# Fitting a minibinder to a cyanobacterial transcriptional regulator

How does a small, acidic protein grip a surface where oily side chains lie beside charged ones? Burying the oily groups is favorable, but taking water away from a charge is costly unless a partner compensates. That is the problem this site on a transcriptional regulator from Cyanobacteriota poses for a 72-residue helical minibinder.

Target sequence: MTAVQPQKKTHRIEYPQRTLKRAARGMKCLPFKLELFVTMRDRSVPLLAIVDSVGVENHYTRSPLTERSVENSLLWLIQLGVLRREVDGQGITDSFRLTPLGRQLVAGWEQSPGQIPTPSWGDRLYNFLNRWVRFPTV

Starting binder: PSDADEDEEVSNTDFLYNNNTDEEINRILEFVLKPDEAEIAREAIQYRKENFDGPLTEADREAIKEKLRELQ

In silico complex, binder last:
Amino acid sequence: MTAVQPQKKTHRIEYPQRTLKRAARGMKCLPFKLELFVTMRDRSVPLLAIVDSVGVENHYTRSPLTERSVENSLLWLIQLGVLRREVDGQGITDSFRLTPLGRQLVAGWEQSPGQIPTPSWGDRLYNFLNRWVRFPTV
Amino acid sequence: PSDADEDEEVSNTDFLYNNNTDEEINRILEFVLKPDEAEIAREAIQYRKENFDGPLTEADREAIKEKLRELQ
């Protein structure tokens, strides 16, 4: 069996590089600040806390976003495996939490550079293709 | 830029070349990228079209990466 790895370089859950790259790219390309995801690590965040001026006041977004835009962006992050919806005894809620994959990415960016990096042109192009070109073929 | 980022950019140009008409490629690039970035991508795609047929070898990918560095 592979020996237990002692250091920060070896994560408890090892994701394929492709999975990590896709998820990081999505987070870089969407209009959310690192503080949103840091908060989601500790508690679920309701949709309306991210919307309009409330999202800006909470430091989750740089500019006001519509409810539709926020929801569509969060759904993409769910598809990427970064977020999940909170579920209670009555069903699906409008609140969101960070997955283990999301936690791994957030931990990296908290250390360096302390914010979500700016996406490259390749990041923007490939995220667009993954989001809008590969999924609509149902 | 890292080798991983360059590989991704090469993969994006190859995907666009293999899956779309020139007109469709131009529309996608103009929608997604800033004007200067779209021009770089178009030149890389044209370079791919003019210099390679079929699946890219490792040598082909290195040549495309070098062209991308020149354009940036």

All structures and outcomes here are computed, with each change judged by how a model rates the interface, and nothing is measured. Each mutant is made from and compared with the baseline, the best design so far.

## Leu16→Ile

What does a leucine isomer do in the binder's first helix? With Leu16→Ile, predicted affinity falls. Neither the starting binder nor this mutant can be placed reliably on the target, so contacts offer no explanation.

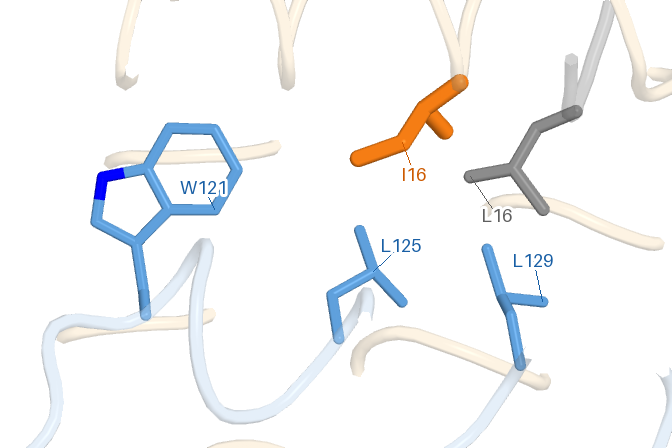
Leu16→Ile with target Trp121, Leu125 and Leu129, showing the old side chain in gray, the new in orange and target residues in blue. The close-ups each come from a single predicted structure, whose polar contacts are dashed; the text follows the consensus of the predictions, so the two can differ.

## Glu8→Arg

What about reversing a charge on the same helix? Glu8→Arg lowers predicted affinity. An acid becomes a base, but the binder's placement remains too uncertain to assign either a partner.

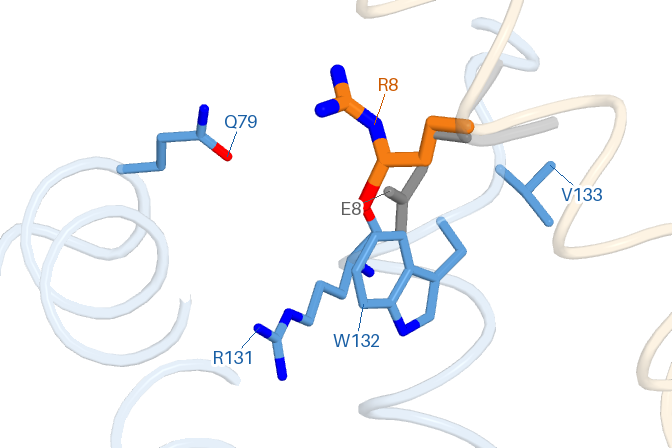
Glu8→Arg with target Gln79, Arg131, Trp132 and Val133, the old binder overlaid on the new pose.

## Gln72→Ile

Does a hydrophobic residue suit the binder's C-terminus? Predicted affinity drops with Gln72→Ile. The side chain can no longer hydrogen-bond, though without a trustworthy pose the cause is unclear.

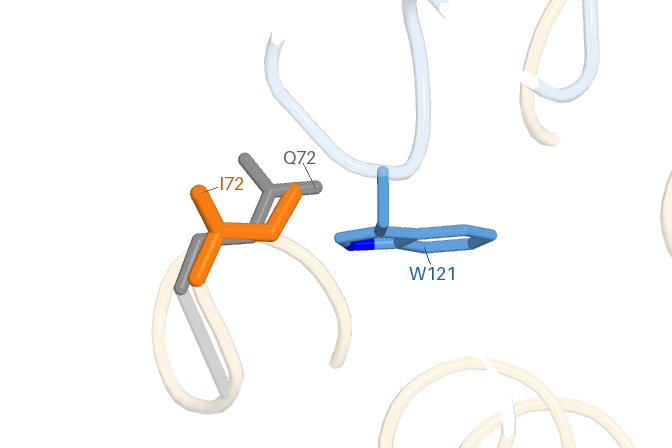
Gln72→Ile with target Trp121, the old binder overlaid on the new pose.

## Glu8→Val + Val32→Tyr + Ala41→Trp

How does the binder fare with a change in each of its first three helices? Glu8→Val + Val32→Tyr + Ala41→Trp reduces predicted affinity. Removing a charge and adding aromatic rings yields no dependable complex to interpret. The starting design remains the baseline.

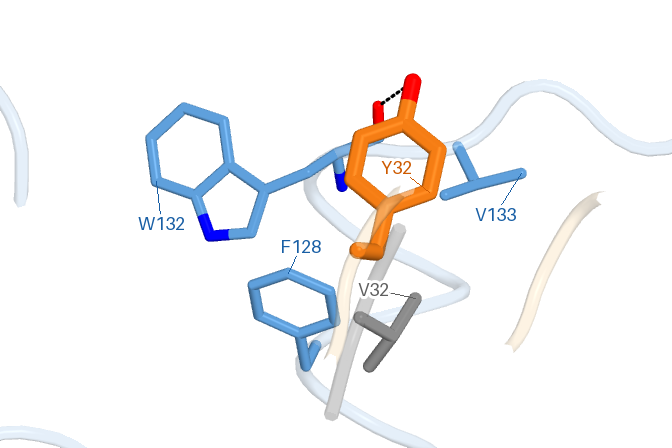
Val32→Tyr with target Phe128, Trp132 and Val133, the old binder overlaid on the new pose.

## Glu9→Leu

What if leucine replaces another acid in the first helix? Predicted affinity rises sharply with Glu9→Leu. The binder now has a well-defined pose, with Leu9 against target Trp121. A plausible reason is that covering this ring no longer means burying a carboxylate. This mutant becomes the baseline.

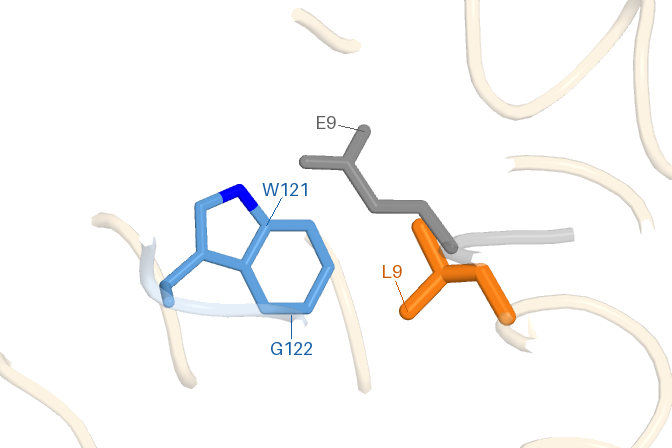
Glu9→Leu with target Trp121 and Gly122.

## Leu16→Asn

Can binder position 16 be polar? Leu16→Asn sends predicted affinity steeply down. Leucine rests against target Leu125 and Leu129, whereas with asparagine the whole pose becomes uncertain. An amide is probably a poor match for this oily patch, and Leu16 stays.

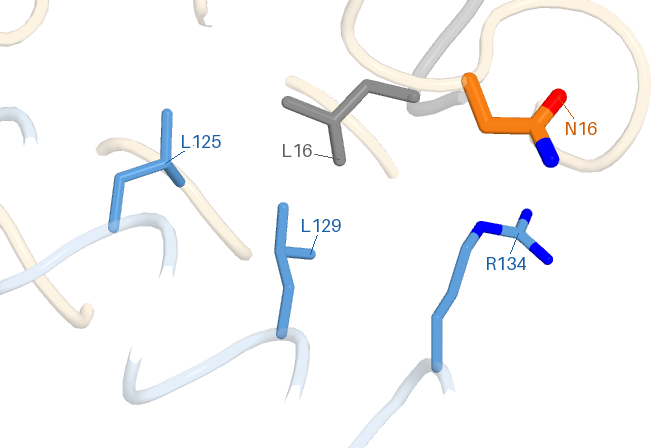
Leu16→Asn with target Leu125, Leu129 and Arg134.

## Asn12→Ser

How does serine do one helical turn away? Asn12→Ser brings a large rise in predicted affinity. Asparagine touches target Leu129 and hydrogen-bonds to Arg134, while serine sits against target Leu125. Binder Phe15 gains contact with target Phe135 and Pro136, although binder Asp5 loses its salt bridge to target Arg25. Removing the amide may let the helix settle more favorably. Ser12 joins the baseline.

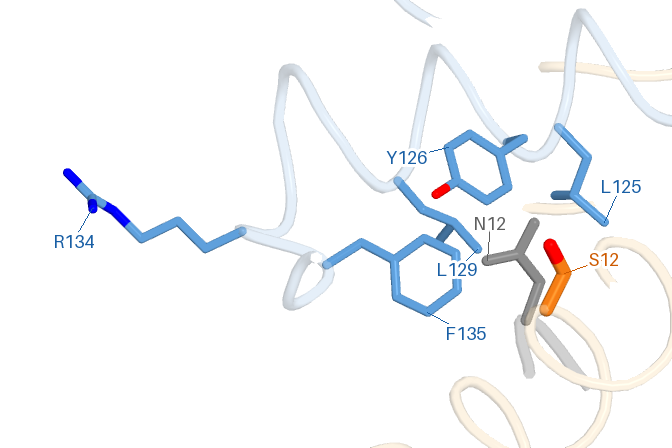
Asn12→Ser with target Leu125, Tyr126, Leu129, Arg134 and Phe135.

## Ser12→Met

What does a long, flexible side chain do there? Ser12→Met leaves predicted affinity about level. Serine meets only target Leu125, while methionine also reaches Gly122, Tyr126, Leu129 and Phe135. The salt bridge from binder Asp5 to target Arg25 returns too. The contacts do not explain why this brings no gain, and the baseline keeps serine.

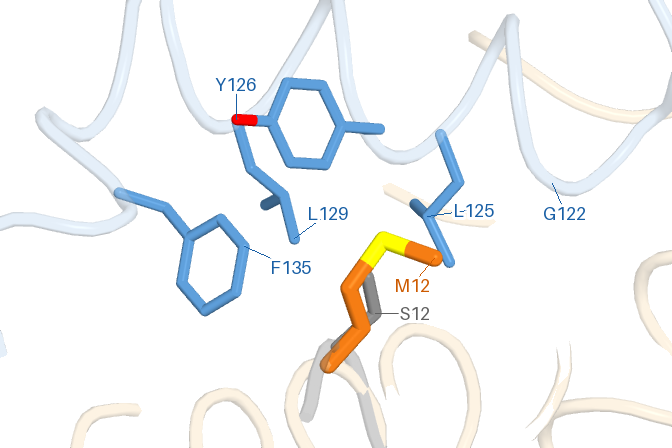
Ser12→Met with target Gly122, Leu125, Tyr126, Leu129 and Phe135.

## Ala4→Glu + Thr13→Leu + Asn20→Phe

What comes of adding an acid and two hydrophobic residues? Predicted affinity rises with Ala4→Glu + Thr13→Leu + Asn20→Phe. In the binder's first helix, Ala4 only grazes target Lys21, while Glu4 lies against it and forms a salt bridge.

Binder Thr13 and Asn20 have no consistent partners. Their replacements do more: Leu13 brushes target Leu125, and Phe20, in the following loop, rests on target Val133. Binder Leu68 also meets target Trp121. Charge pairing and hydrophobic burial may both help, but their shares cannot be separated. All three changes enter the baseline.

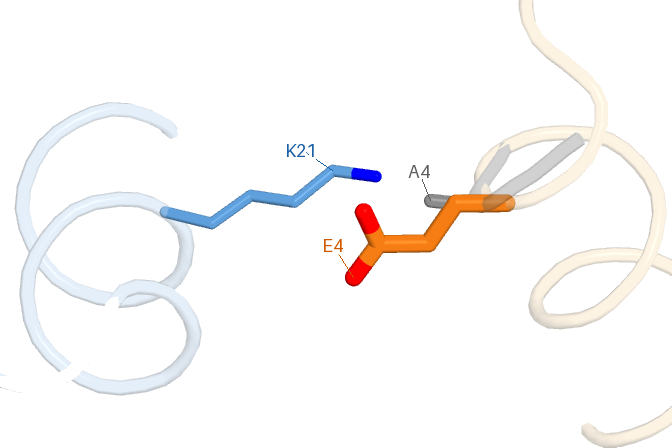
Ala4→Glu with target Lys21.

## Ser12→Met

Does methionine behave differently on this baseline? Predicted affinity again holds steady with Ser12→Met. Contact spreads from target Leu125 across the same neighbors as before. However, binder Glu4 and Glu8 lose their salt bridges to target Lys21, and binder Leu68 leaves target Trp121. Gains and losses may cancel, and Ser12 stays.

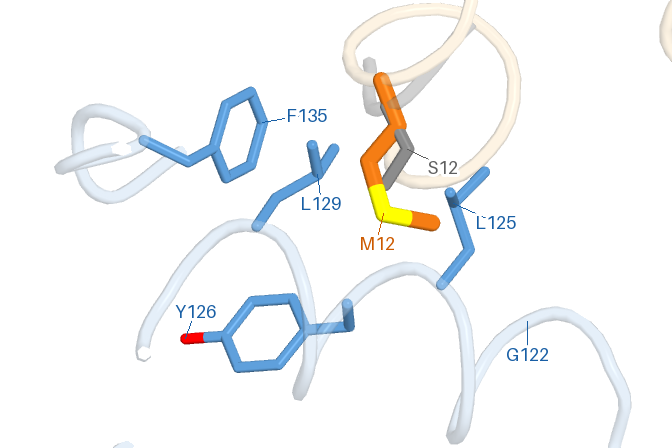
Ser12→Met with target Gly122, Leu125, Tyr126, Leu129 and Phe135.

## Leu16→Asn

And how does asparagine at position 16 fare here? Leu16→Asn lowers predicted affinity. Leucine's contact with target Leu125 and Leu129 gives way to a faint touch on Phe135 and Pro136 as the binder shifts. Binder Glu4 and Asp5 lose their salt bridges to target Lys21, and binder Glu8 approaches the similarly charged target Asp123. Leu16 seems to hold the helix in register, and it is retained.

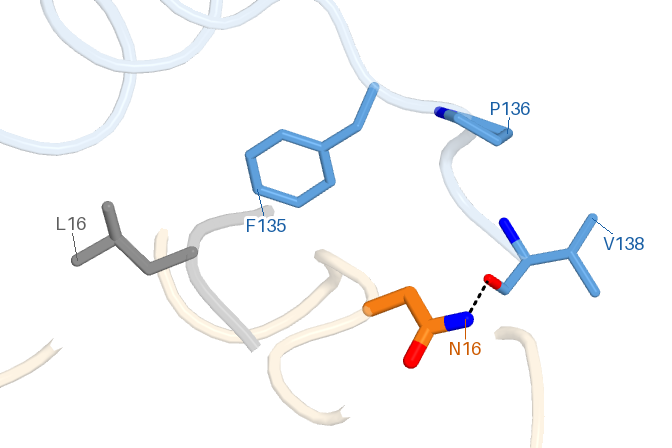
Leu16→Asn with target Phe135, Pro136 and Val138, the old binder overlaid on the new pose.

## Phe20→Met

Does the binder's loop need an aromatic ring? Predicted affinity is essentially unchanged by Phe20→Met. Both side chains lean on target Val133, suggesting that either hydrophobic shape serves. The baseline keeps Phe20.

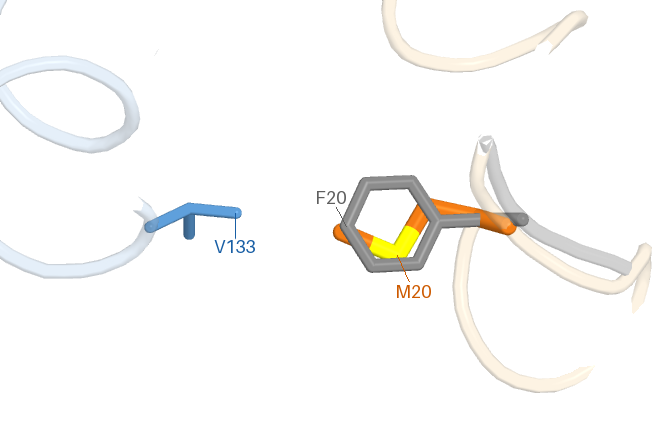
Phe20→Met with target Val133.

## Asp5→Gln + Phe15→Met + Leu16→Met

What if the first helix takes a neutral amide and two methionines? With Asp5→Gln + Phe15→Met + Leu16→Met, predicted affinity falls. Gln5 lacks aspartate's salt bridge to target Lys21. Phe15 spans target Leu129, Val133, Phe135 and Pro136, of which Met15 keeps only Phe135. Met16 preserves leucine's contacts with target Leu125 and Leu129. The missing ring is a reasonable suspect, but this mutant cannot isolate it. None of the changes is kept.

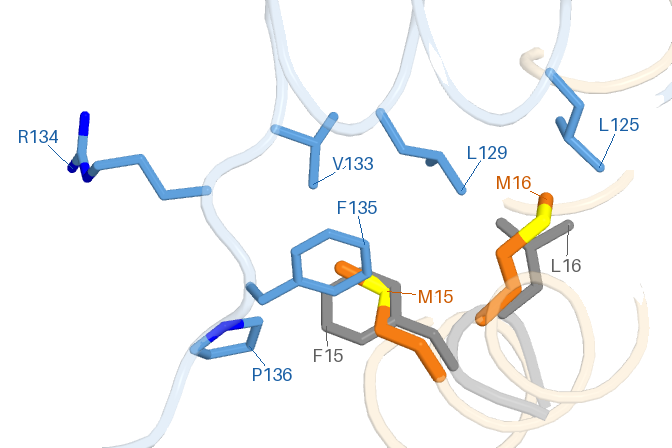
Phe15→Met + Leu16→Met with target Leu125, Leu129, Val133, Phe135 and Pro136.

## Asp5→Tyr

How does tyrosine compare with aspartate at binder position 5? Asp5→Tyr makes little difference to predicted affinity. The salt bridge to target Lys21 disappears, but tyrosine lies against target Ser120 and Gly122, hydrogen-bonding to the serine and the glycine's backbone. Binder Val32 also gains a backbone hydrogen bond to target Arg124. These contacts may offset the lost charge pair. Asp5 remains.

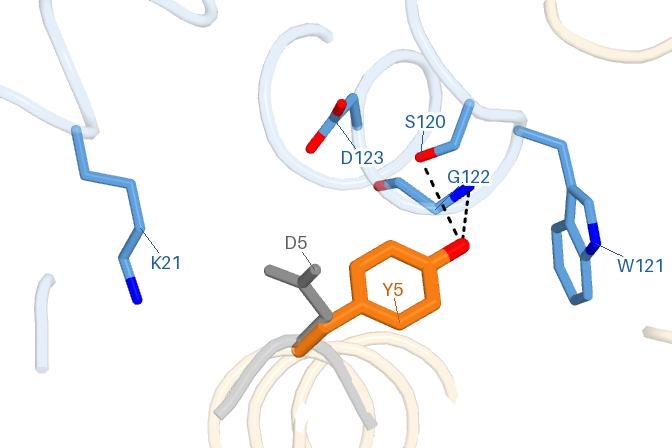
Asp5→Tyr with target Lys21, Ser120, Trp121, Gly122 and Asp123.

## Lys34→Trp

What does a bulky ring do in the loop after the binder's second helix? Predicted affinity hardly moves with Lys34→Trp. Both residues merely skim target Arg124, so this side chain probably contributes little. Lys34 stays.

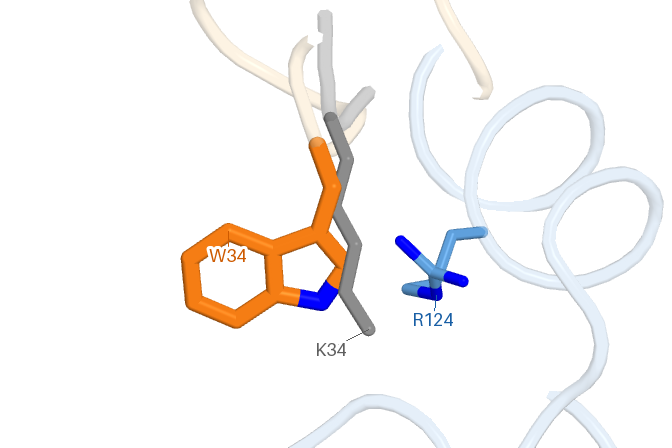
Lys34→Trp with target Arg124.

## Ser11→Phe + Phe15→Tyr + Leu33→Tyr

How does the interface respond to several aromatic substitutions? Ser11→Phe + Phe15→Tyr + Leu33→Tyr brings predicted affinity down. Phe11 contacts target Tyr126 and Phe135, where serine only grazes the latter. Tyr33 keeps leucine's contact with target Trp121, hydrogen-bonds to its backbone and reaches target Arg124 and Leu125.

Against these gains, Tyr15 loses target Val133 and Pro136, and binder Ala41, Leu68 and Gln72 lose their interactions with target Trp121. Binder Asp5 and Glu8 also draw near target Asp123. Lost packing and repulsion may outweigh the additions, though no single change can be blamed. The baseline stands.

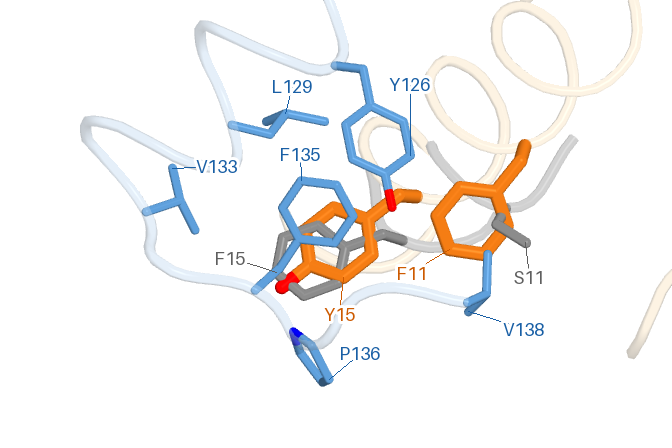
Ser11→Phe + Phe15→Tyr with target Tyr126, Leu129, Val133, Phe135 and Pro136.

## Asp3→Glu + Leu9→Thr + Phe31→Tyr

What about a longer acid and two new hydroxyl groups? Predicted affinity stays about the same with Asp3→Glu + Leu9→Thr + Phe31→Tyr. Neither acid at position 3 has a steady target partner. Thr9 still meets target Trp121 and Tyr31 still meets target Phe128, although binder Asp5 moves close to target Asp123. Threonine's showing suggests that losing glutamate matters more at position 9 than gaining leucine specifically. These changes are not carried forward.

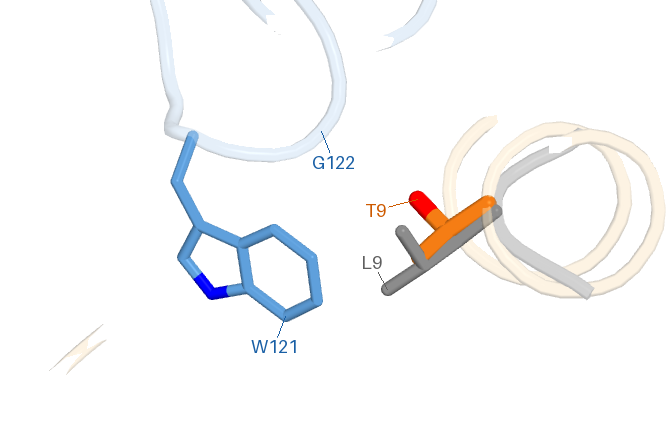
Leu9→Thr with target Trp121 and Gly122.

## Ala4→Glu + Glu9→Leu + Asn12→Ser + Thr13→Leu + Asn20→Phe

The best design in the series carries these five changes. Its interface is modelled with confidence, and its predicted affinity is far above the starting binder's.

Final binder: PSDEDEDELVSSLDFLYNNFTDEEINRILEFVLKPDEAEIAREAIQYRKENFDGPLTEADREAIKEKLRELQ

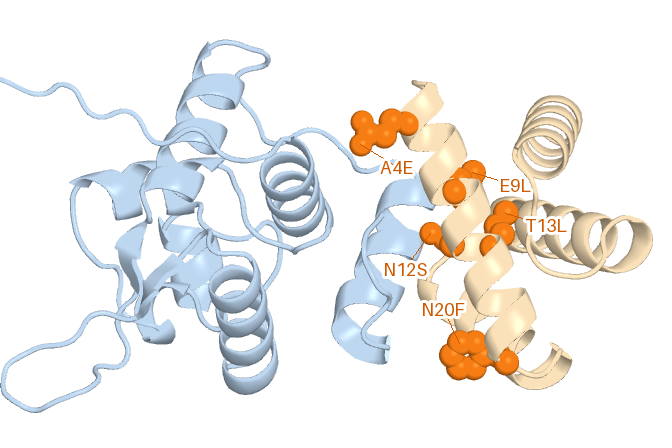
The final complex, with the target in pale blue, the binder in pale orange and side chains that differ from the start as orange spheres.

## What this target wants

The predictions favor a binder whose first helix covers the target's hydrophobic face. That calls for leucine at binder position 16, against target Leu125 and Leu129, and an uncharged residue such as leucine or threonine at position 9, beside target Trp121. Position 12 takes serine or methionine, and loop position 20 takes phenylalanine or methionine against target Val133. Phenylalanine appears preferable at position 15, although it is only ever replaced alongside other changes.

In the modelled complex, binder Leu33, Glu37, Ile40, Ala41, Leu68 and Gln72 surround target Trp121, while binder Ile28, Phe31 and Val32 cover target Phe128. Acids complement the nearby bases: binder Glu4, Asp5 and Glu8 pair with target Lys21, Glu8 also with target Arg25, and Glu37 with target Arg124. Tyrosine can stand in for Asp5.

The predictions disfavor glutamate at binder position 9 and asparagine at 12 or 16. They also suggest caution with added bulk, since a side chain that touches more of the target does not necessarily raise predicted affinity.